The target is rubrerythrin from Bacillota.

Target sequence: MDYGYYDYGYYIGLVKRLEEYIQDELQDSAYYKELAKLAPTDFSKEIILGFSQDEAMHAENFQRTYYMITGRYYMPGPIEPIVISDYEDALKQRVLAETRDYKKYGEEYLMAPNKYLKDLFFNTRTVEAQHAMRISILFEED

Starting minibinder sequence: MTNRELYLAIADAYLAYLETGEEKYYKKILALIKEVGRQNPGAKEAMEKTVEALYELYVAMQNDDDLADDKFFKFLIRFLNLVKAVRAS

Structure prediction before any mutation:
């Protein structure tokens, strides 16, 4: 990876943000596994489990990027306990969370200094956007 | 196509649009949203508002506008409202 002088501060910040993103994506993956248990149909369950797989893939991609920068993998902290009291309220909260992640990773895309990082964040945010649209479909399911 | 099939097709075309920026995917999303409205006359107003938001997003993306994220959020809310209006009708 080519680290130009103007990119030094960026990479220091990015390493710390990637640690947070890895932890967030692992937490979201675990959250969707728990949410899928509450799904009212097999259709909804399979869609939500797909979200869990996508979030885990994002964490893996961020770990690979972290390794490319630092030479080591980030050691994640534990998953925080997940309590879901109402399935439909959880869907509403996930729509908002996915749109916040879409904006967050879009901002990373704009800041990214090279094609690898731009592609990483562009692709990640695009998946988050699709999750938000697919969650909207789940409200119709009984 | 069922409503579920239409919604899934919209989501897939939207992903393709975000990945490529190609106008053909905007047109596909538009056609699918209009088909939802045609099959569900009680949701016509919600469909029209969704179409309007999609166009605003399209313009923002064509201009590489910093407001594209805001237009995406507006489109998502209008699409959610369309899905709810169809269920209610």
């Amino acid at each position: 990876m080519d680290y130009g002088y103007y990119d030094y501060g960026y990479y220091i910040g990015l390493v710390k943000r990637l640690e947070e993103y890895i932890q967030d994506e692992l937490q979201d993956s675990a959250y969707y596994k728990e949410l899928a248990k509450l799904a009212p149909t097999d259709f909804s369950k399979e869609i939500i489990l797909g979200f869990s797989q996508d979030e885990a893939m994002h964490a893996e991609n961020f770990q690979r990027t972290y390794y490319m920068i630092t030479g080591r993998y980030y050691m994640p902290g534990p998953i925080e306990p997940i309590v879901i009291s109402d399935y439909e309220d959880a869907l509403k909260q996930r729509v908002l969370a996915e749109t916040r992640d879409y904006k967050k990773y879009g901002e990373e895309y704009l800041m990214a200094p090279n094609k690898y990082l731009k592609d990483l964040f562009f692709n990640t945010r695009t998946v988050e956007a699709q999750h938000a649209m697919r969650i909207s479909i789940l409200f119709e399911e009984d | 196509m069922t409503n579920r099939e239409l919604y899934l097709a919209i989501a897939d075309a939207y992903l393709a649009y975000l990945e490529t920026g190609e106008e053909k995917y905007y047109k596909k999303i538009l056609a699918l949203i209009k088909e939802v409205g045609r099959q569900n006359p009680g949701a016509k107003e919600a469909m029209e508002k969704t179409v309007e938001a999609l166009y605003e997003l399209y313009v923002a993306m064509q201009n590489d506008d910093d407001l594209a994220d805001d237009k995406f959020f507006k489109f998502l809310i209008r699409f959610l409202n369309l899905v709810k209006a169809v269920r209610a009708s």

Nothing here was measured in a lab: every structure and every outcome is a computer prediction.

The first mutant, F73G in the binder's helix 4, leaves predicted binding about the same. Phe73 rests against the target's Thr99, which glycine hardly reaches. Losing the whole ring at no clear cost suggests that this contact contributes little. The starting design remains the parent sequence, the best so far and the base for the next swap.

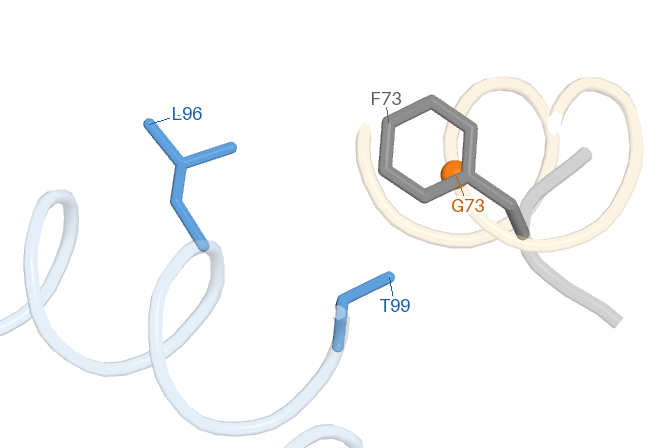
F73G beside the target's Leu96 and Thr99, with the old side chain in gray, the new one in orange and target residues in blue. These views use one predicted model apiece and draw its polar contacts as dashes; only those that persist from model to model count as bonds in the text.

K84L, farther along helix 4, is predicted to improve binding greatly. Lys84 only grazes the target's Phe139, whereas leucine settles against the ring, a natural partner for a nonpolar side chain. The binder's Val83 also gains contact with the target's Phe139 and Glu140, and the binder's Arg4 forms a salt bridge to that glutamate. This mutant becomes the parent sequence.

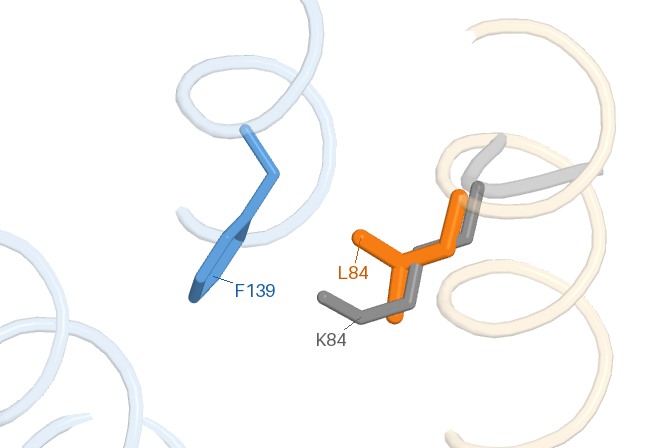
K84L next to the target's Phe139.

With R4F, in helix 1, the modelled interface deteriorates sharply. Arg4 lies against the target's Phe43 and pairs with its Glu140 and Glu141. Phenylalanine touches all of these, plus Ile137, but cannot form salt bridges. Extra packing seems a poor substitute for a positive charge at this acidic spot.

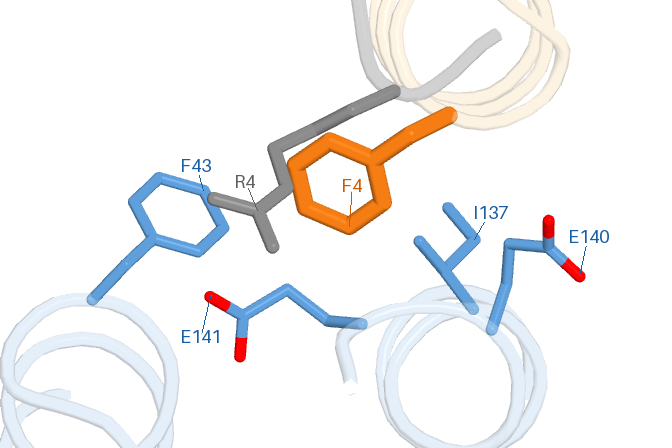
R4F among the target's Phe43, Ile137, Glu140 and Glu141.

R4D, at the same position, gives a far poorer predicted binder. It cannot be placed reliably on the target, so there are no new contacts to read. A plausible cause is that aspartate brings a negative charge to the target's Glu140 and Glu141, turning attraction into repulsion.

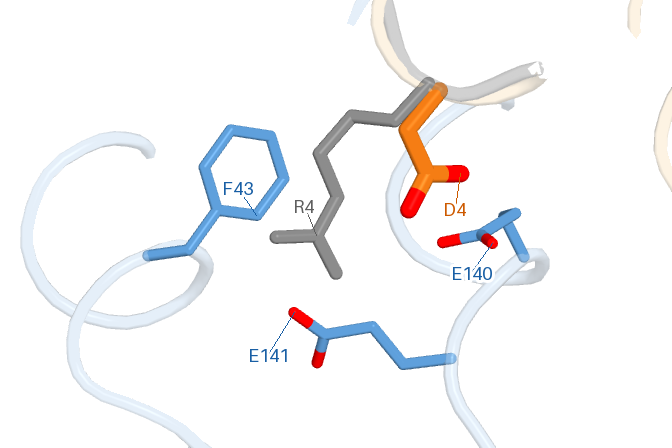
R4D laid onto the parent sequence's pose, with the target's Phe43, Glu140 and Glu141.

Together, F72V and L80Y in helix 4 are predicted to weaken binding severely. Valine still touches the target's Tyr102, while tyrosine keeps leucine's contacts with Ser136 and Phe139 and adds Val95. Nearby, however, the binder's Val83 comes away from the target's Phe139 and Glu140, and the binder's Arg87 loses its hydrogen bond to the backbone of Phe139. The bulkier tyrosine may disturb this end of the helix, but the two swaps cannot be judged separately.

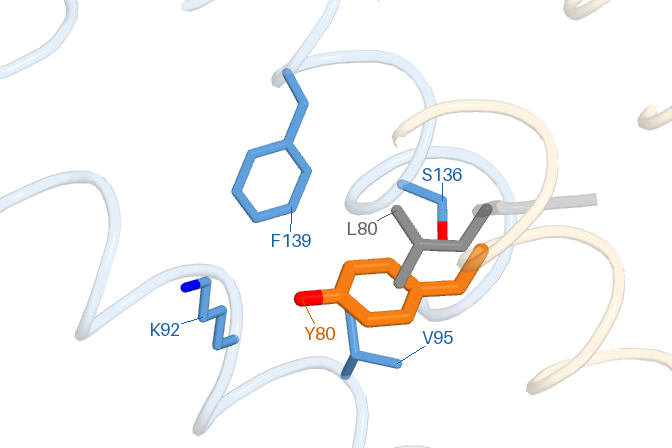
L80Y with the target's Lys92, Val95, Ser136 and Phe139.

The mutant carrying R4H and L80A is a much poorer predicted binder, with no dependable bound structure. Histidine is short and mostly neutral, so it is unlikely to replace arginine's salt bridges to the target's Glu140 and Glu141. Alanine offers the target's Ser136 and Phe139 less surface than leucine does. Either change, or both, could be responsible.

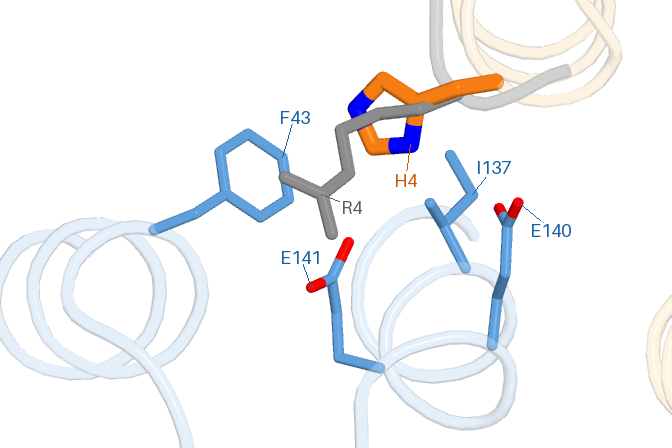
R4H near the target's Phe43, Ile137, Glu140 and Glu141.

D66W, early in helix 4, is predicted to strengthen binding. Asp66 only brushes the target's Leu110, and tryptophan makes similarly faint contact with Phe122 and Arg125, so the contacts do not explain the gain. The swap joins the parent sequence.

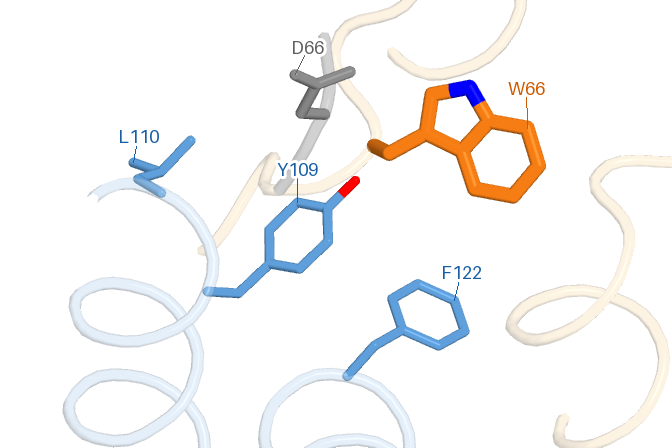
D66W with the target's Tyr109, Leu110 and Phe122.

When L15V in helix 1 is paired with L76Q in helix 4, the modelled interface improves. Valine stays on the target's Gln130 but lets go of Thr126. Glutamine gives up the target's Val95, remains against Ala132 and Met133, and adds a hydrogen bond to the Met133 backbone. A side chain that can both pack and hydrogen bond may suit this spot, though neither swap is tested alone. Both are carried forward.

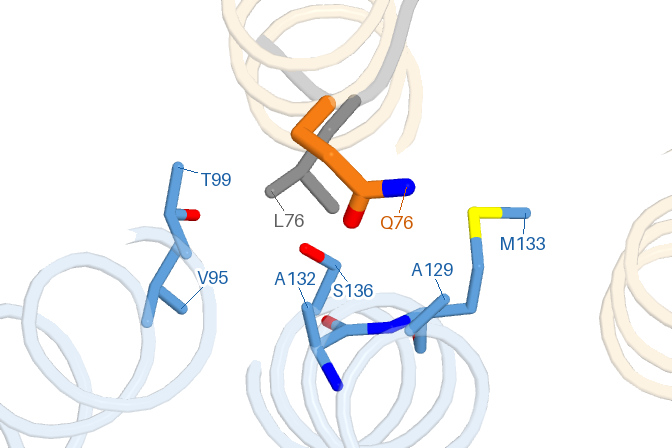
L76Q among the target's Val95, Thr99, Ala129, Ala132, Met133 and Ser136.

Combining E19F in helix 1 with F79M in helix 4 is predicted to impair binding heavily. Position 19 keeps the target's Thr126 and gains Phe122. Phe79, however, spans the target's Met133, Ser136 and Ile137, and methionine retains only Met133. Losing that broad ring is a reasonable explanation, although E19F may share the blame.

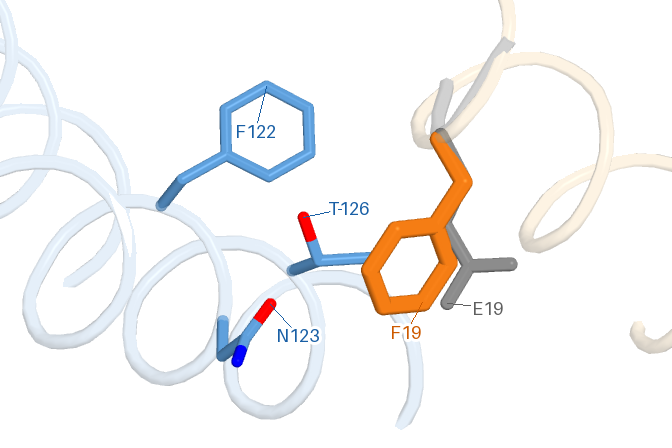
E19F beside the target's Phe122, Asn123 and Thr126.

L8R, in helix 1, makes a poorer predicted binder. Leu8 sits against the target's Phe43 and Ile137; arginine keeps Phe43 but trades Ile137 for a salt bridge to Glu141. Meanwhile the binder's Arg4, one turn away, loses its hold on Phe43 and Glu140. The two arginines may be competing for the same patch.

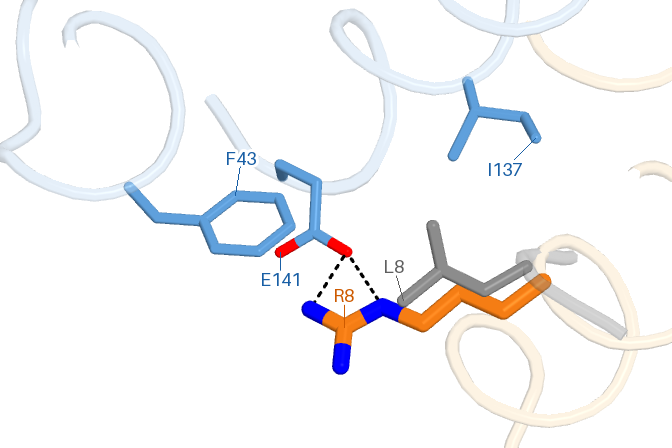
L8R with the target's Phe43, Ile137 and Glu141.

The swap R4I is predicted to weaken binding. Isoleucine touches the target's Glu140, but arginine's salt bridges and its contact with Phe43 are gone, and the binder's Leu8 comes away from the target's Ile137. As with phenylalanine, a nonpolar side chain seems unable to do what the long, positive one does.

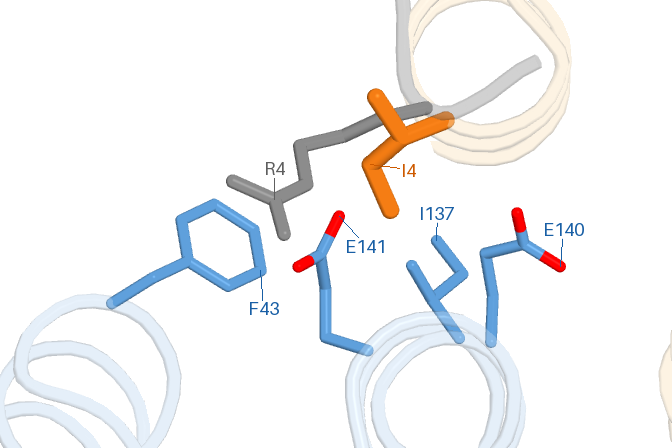
R4I near the target's Phe43, Ile137, Glu140 and Glu141.

L18R in helix 1, together with L80Y, yields a far poorer predicted binder, whose position on the target is uncertain. In the parent sequence, Leu18 only skims the target's Tyr102, Phe122, Arg125 and Ala129, and an arginine there might be repelled by Arg125. Tyrosine might also crowd the target's Ser136 and Phe139, where Leu80 sits. L80Y has now featured in two large setbacks, though never by itself.

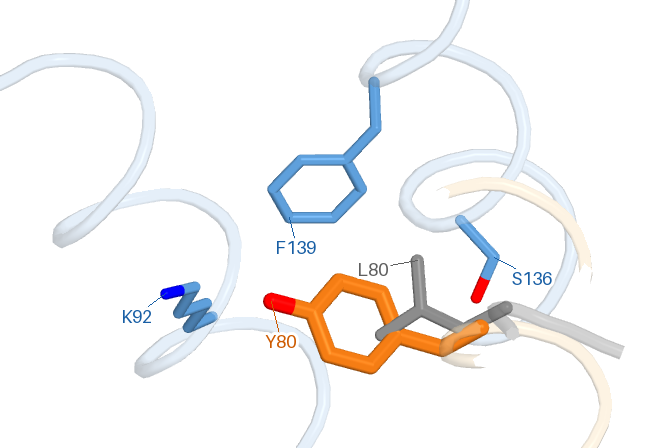
L80Y beside the target's Lys92, Ser136 and Phe139.

D69L and F73G, both in helix 4, are together predicted to improve binding. Asp69 touches the target's Lys103 but lies close to the like-charged Glu107. Leucine removes that charge and nestles against the target's Tyr102, Gly106, Glu107 and Leu110, while Gly73 gives up the ring's packing against Leu96 and Thr99. F73G alone made little difference in the starting design, so D69L is the likelier source of the gain. Both swaps enter the parent sequence.

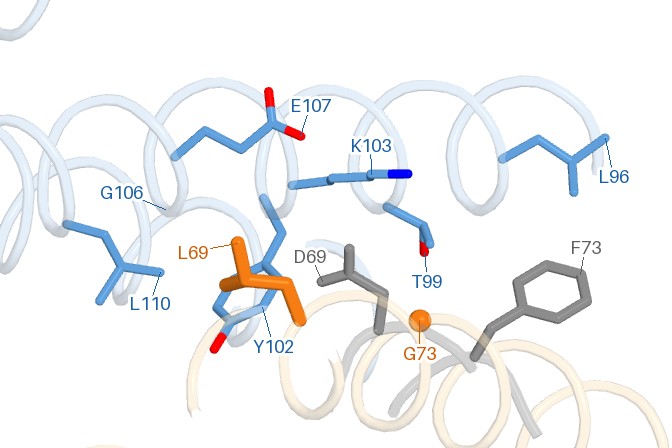
D69L and F73G with the target's Leu96, Thr99, Tyr102, Lys103, Gly106, Glu107 and Leu110.

With L8Y and L84I, the modelled interface holds about steady. Tyrosine takes over leucine's contact with the target's Ile137, and isoleucine stays on Phe139 while losing Lys92. Both positions appear to accept another side chain that preserves the main nonpolar contact. The parent sequence keeps its leucines.

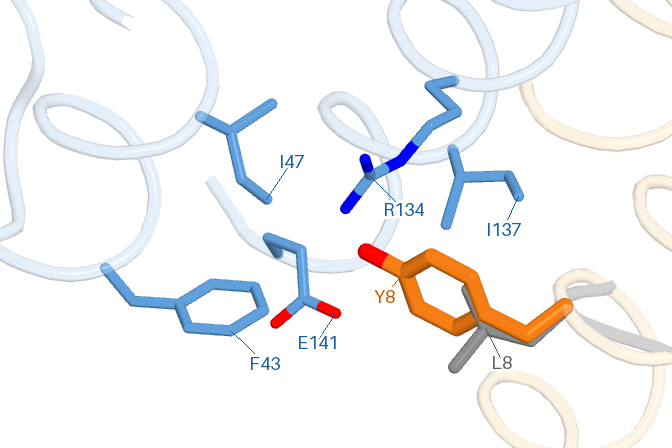
L8Y among the target's Phe43, Ile47, Arg134, Ile137 and Glu141.

L80A on its own has no clear effect on predicted binding and is not kept. Leu80 lies against the target's Val95, Ser136 and Phe139, which alanine scarcely reaches, so this packing looks dispensable. That points to R4H as the likelier problem in the earlier pairing with L80A, although the parent sequence has changed since then.

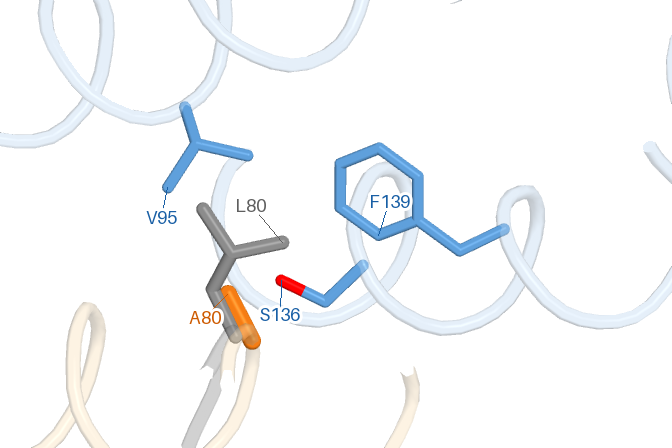
L80A with the target's Val95, Ser136 and Phe139.

L18Y is predicted to impair binding. Like leucine, tyrosine contacts the target's Tyr102, Arg125 and Thr126, and the position still has a hydrogen bond to Arg125, so the local picture offers little explanation. Elsewhere, the binder's Tyr7 and Phe79 lose the target's Ile137, and the binder's Leu69 loses the target's Leu110. Making room for the larger ring may shift how both helices sit.

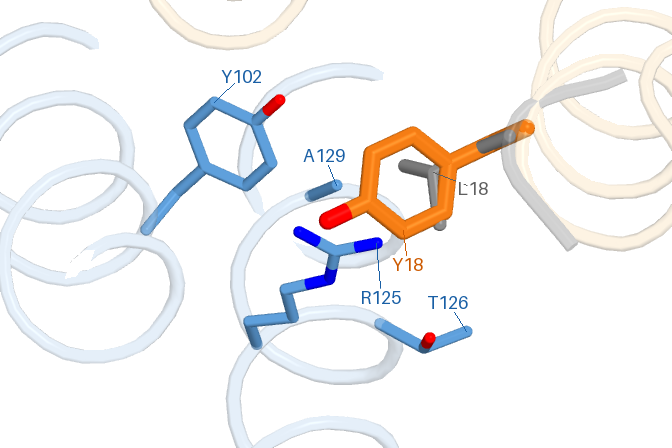
L18Y beside the target's Tyr102, Arg125, Thr126 and Ala129.

Making Y14A and E19N together in helix 1 leaves predicted binding essentially unchanged. Alanine gives up most of tyrosine's contact with the target's Met133, while asparagine stays against Phe122 and replaces glutamate's packing against Thr126 with a hydrogen bond. Either neither change matters much, or one offsets the other. Neither swap is carried forward.

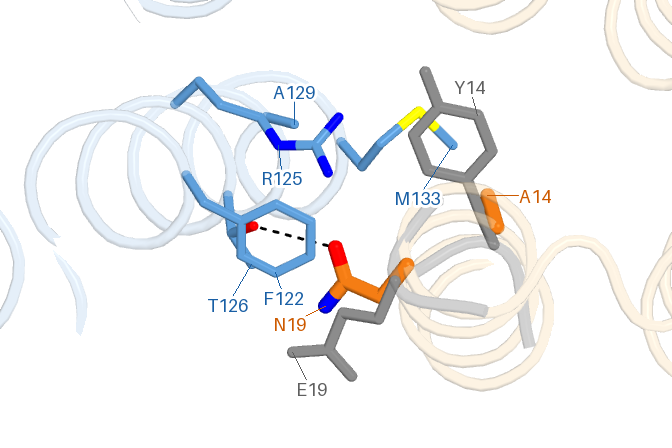
E19N and Y14A with the target's Phe122, Arg125, Thr126, Ala129 and Met133.

The L18E mutant is about as good a predicted binder as the parent sequence, which stays in place. Where leucine mainly packs, glutamate forms a salt bridge with the target's Arg125 and hydrogen bonds with Tyr102 and Thr126. The binder's neighboring Glu19 loses its contacts with the target's Phe122 and Thr126, however. That loss, and the cost of pulling a charge away from water, may cancel the benefit.

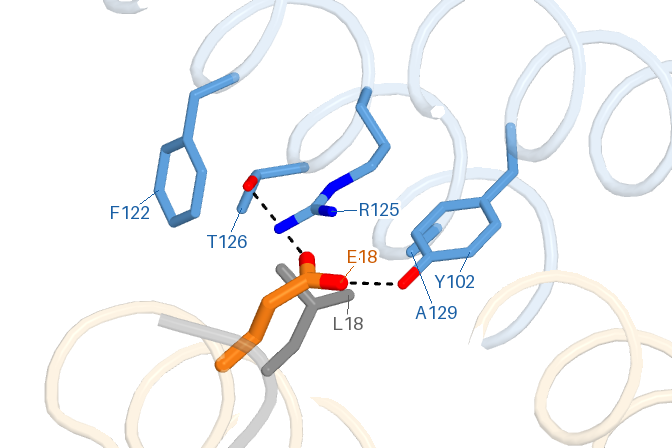
L18E among the target's Tyr102, Phe122, Arg125, Thr126 and Ala129.

After F72M and R87L in helix 4, the modelled interface is about as good as before. Methionine keeps phenylalanine's contact with the target's Tyr102 and adds Arg125. Leucine still rests on the target's Phe139 but gives up arginine's hydrogen bond to that residue's backbone and its salt bridge to Glu88. Those polar links may be dispensable, unless the methionine makes up for them. The parent sequence is retained.

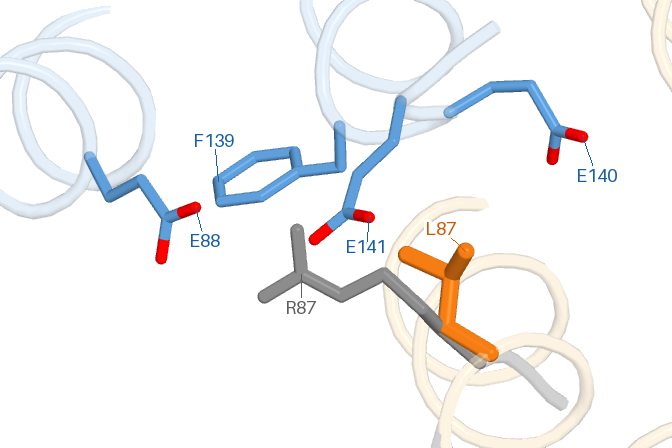
R87L near the target's Glu88, Phe139, Glu140 and Glu141.

The best design overall carries L15V, D66W, D69L, F73G, L76Q and K84L. It is a far better predicted binder than the start, and its interface is modelled with confidence.

Final minibinder sequence: MTNRELYLAIADAYVAYLETGEEKYYKKILALIKEVGRQNPGAKEAMEKTVEALYELYVAMQNDDWLALDKFGKFQIRFLNLVLAVRAS

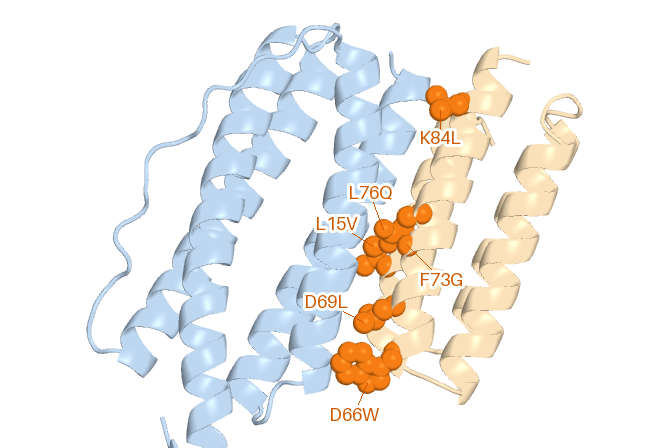
The whole final complex, with the target in pale blue, the binder in pale orange and the side chains that differ from the start as orange spheres.

For this target, the predictions favor a binder that engages through helices 1 and 4, combining mostly nonpolar contacts with a well-placed charge. In helix 1, they favor arginine at position 4, facing the target's Glu140 and Glu141, and a side chain at position 8 that packs against the target's Ile137, such as leucine or tyrosine.

In helix 4, they favor leucine or isoleucine at 84 against the target's Phe139, and nonpolar residues in place of the aspartates at 66 and 69. In the final model, the binder's Trp66 and Leu69 both lie against the target's Glu107 and Leu110. Phenylalanine at 79, spanning the target's Met133, Ser136 and Ile137, also looks worth keeping, as does glutamine at 76, which ends up hydrogen bonded to the target's Thr99. The evidence for positions 69, 76 and 79 comes from paired swaps. Large side chains at 73 and 80 appear optional.

The predictions argue against replacing Arg4, placing a second arginine at position 8, or putting tyrosine at 18. Less certainly, because these swaps appear only in pairs, they also discourage tyrosine at 80 and arginine at 18, next to the target's Arg125.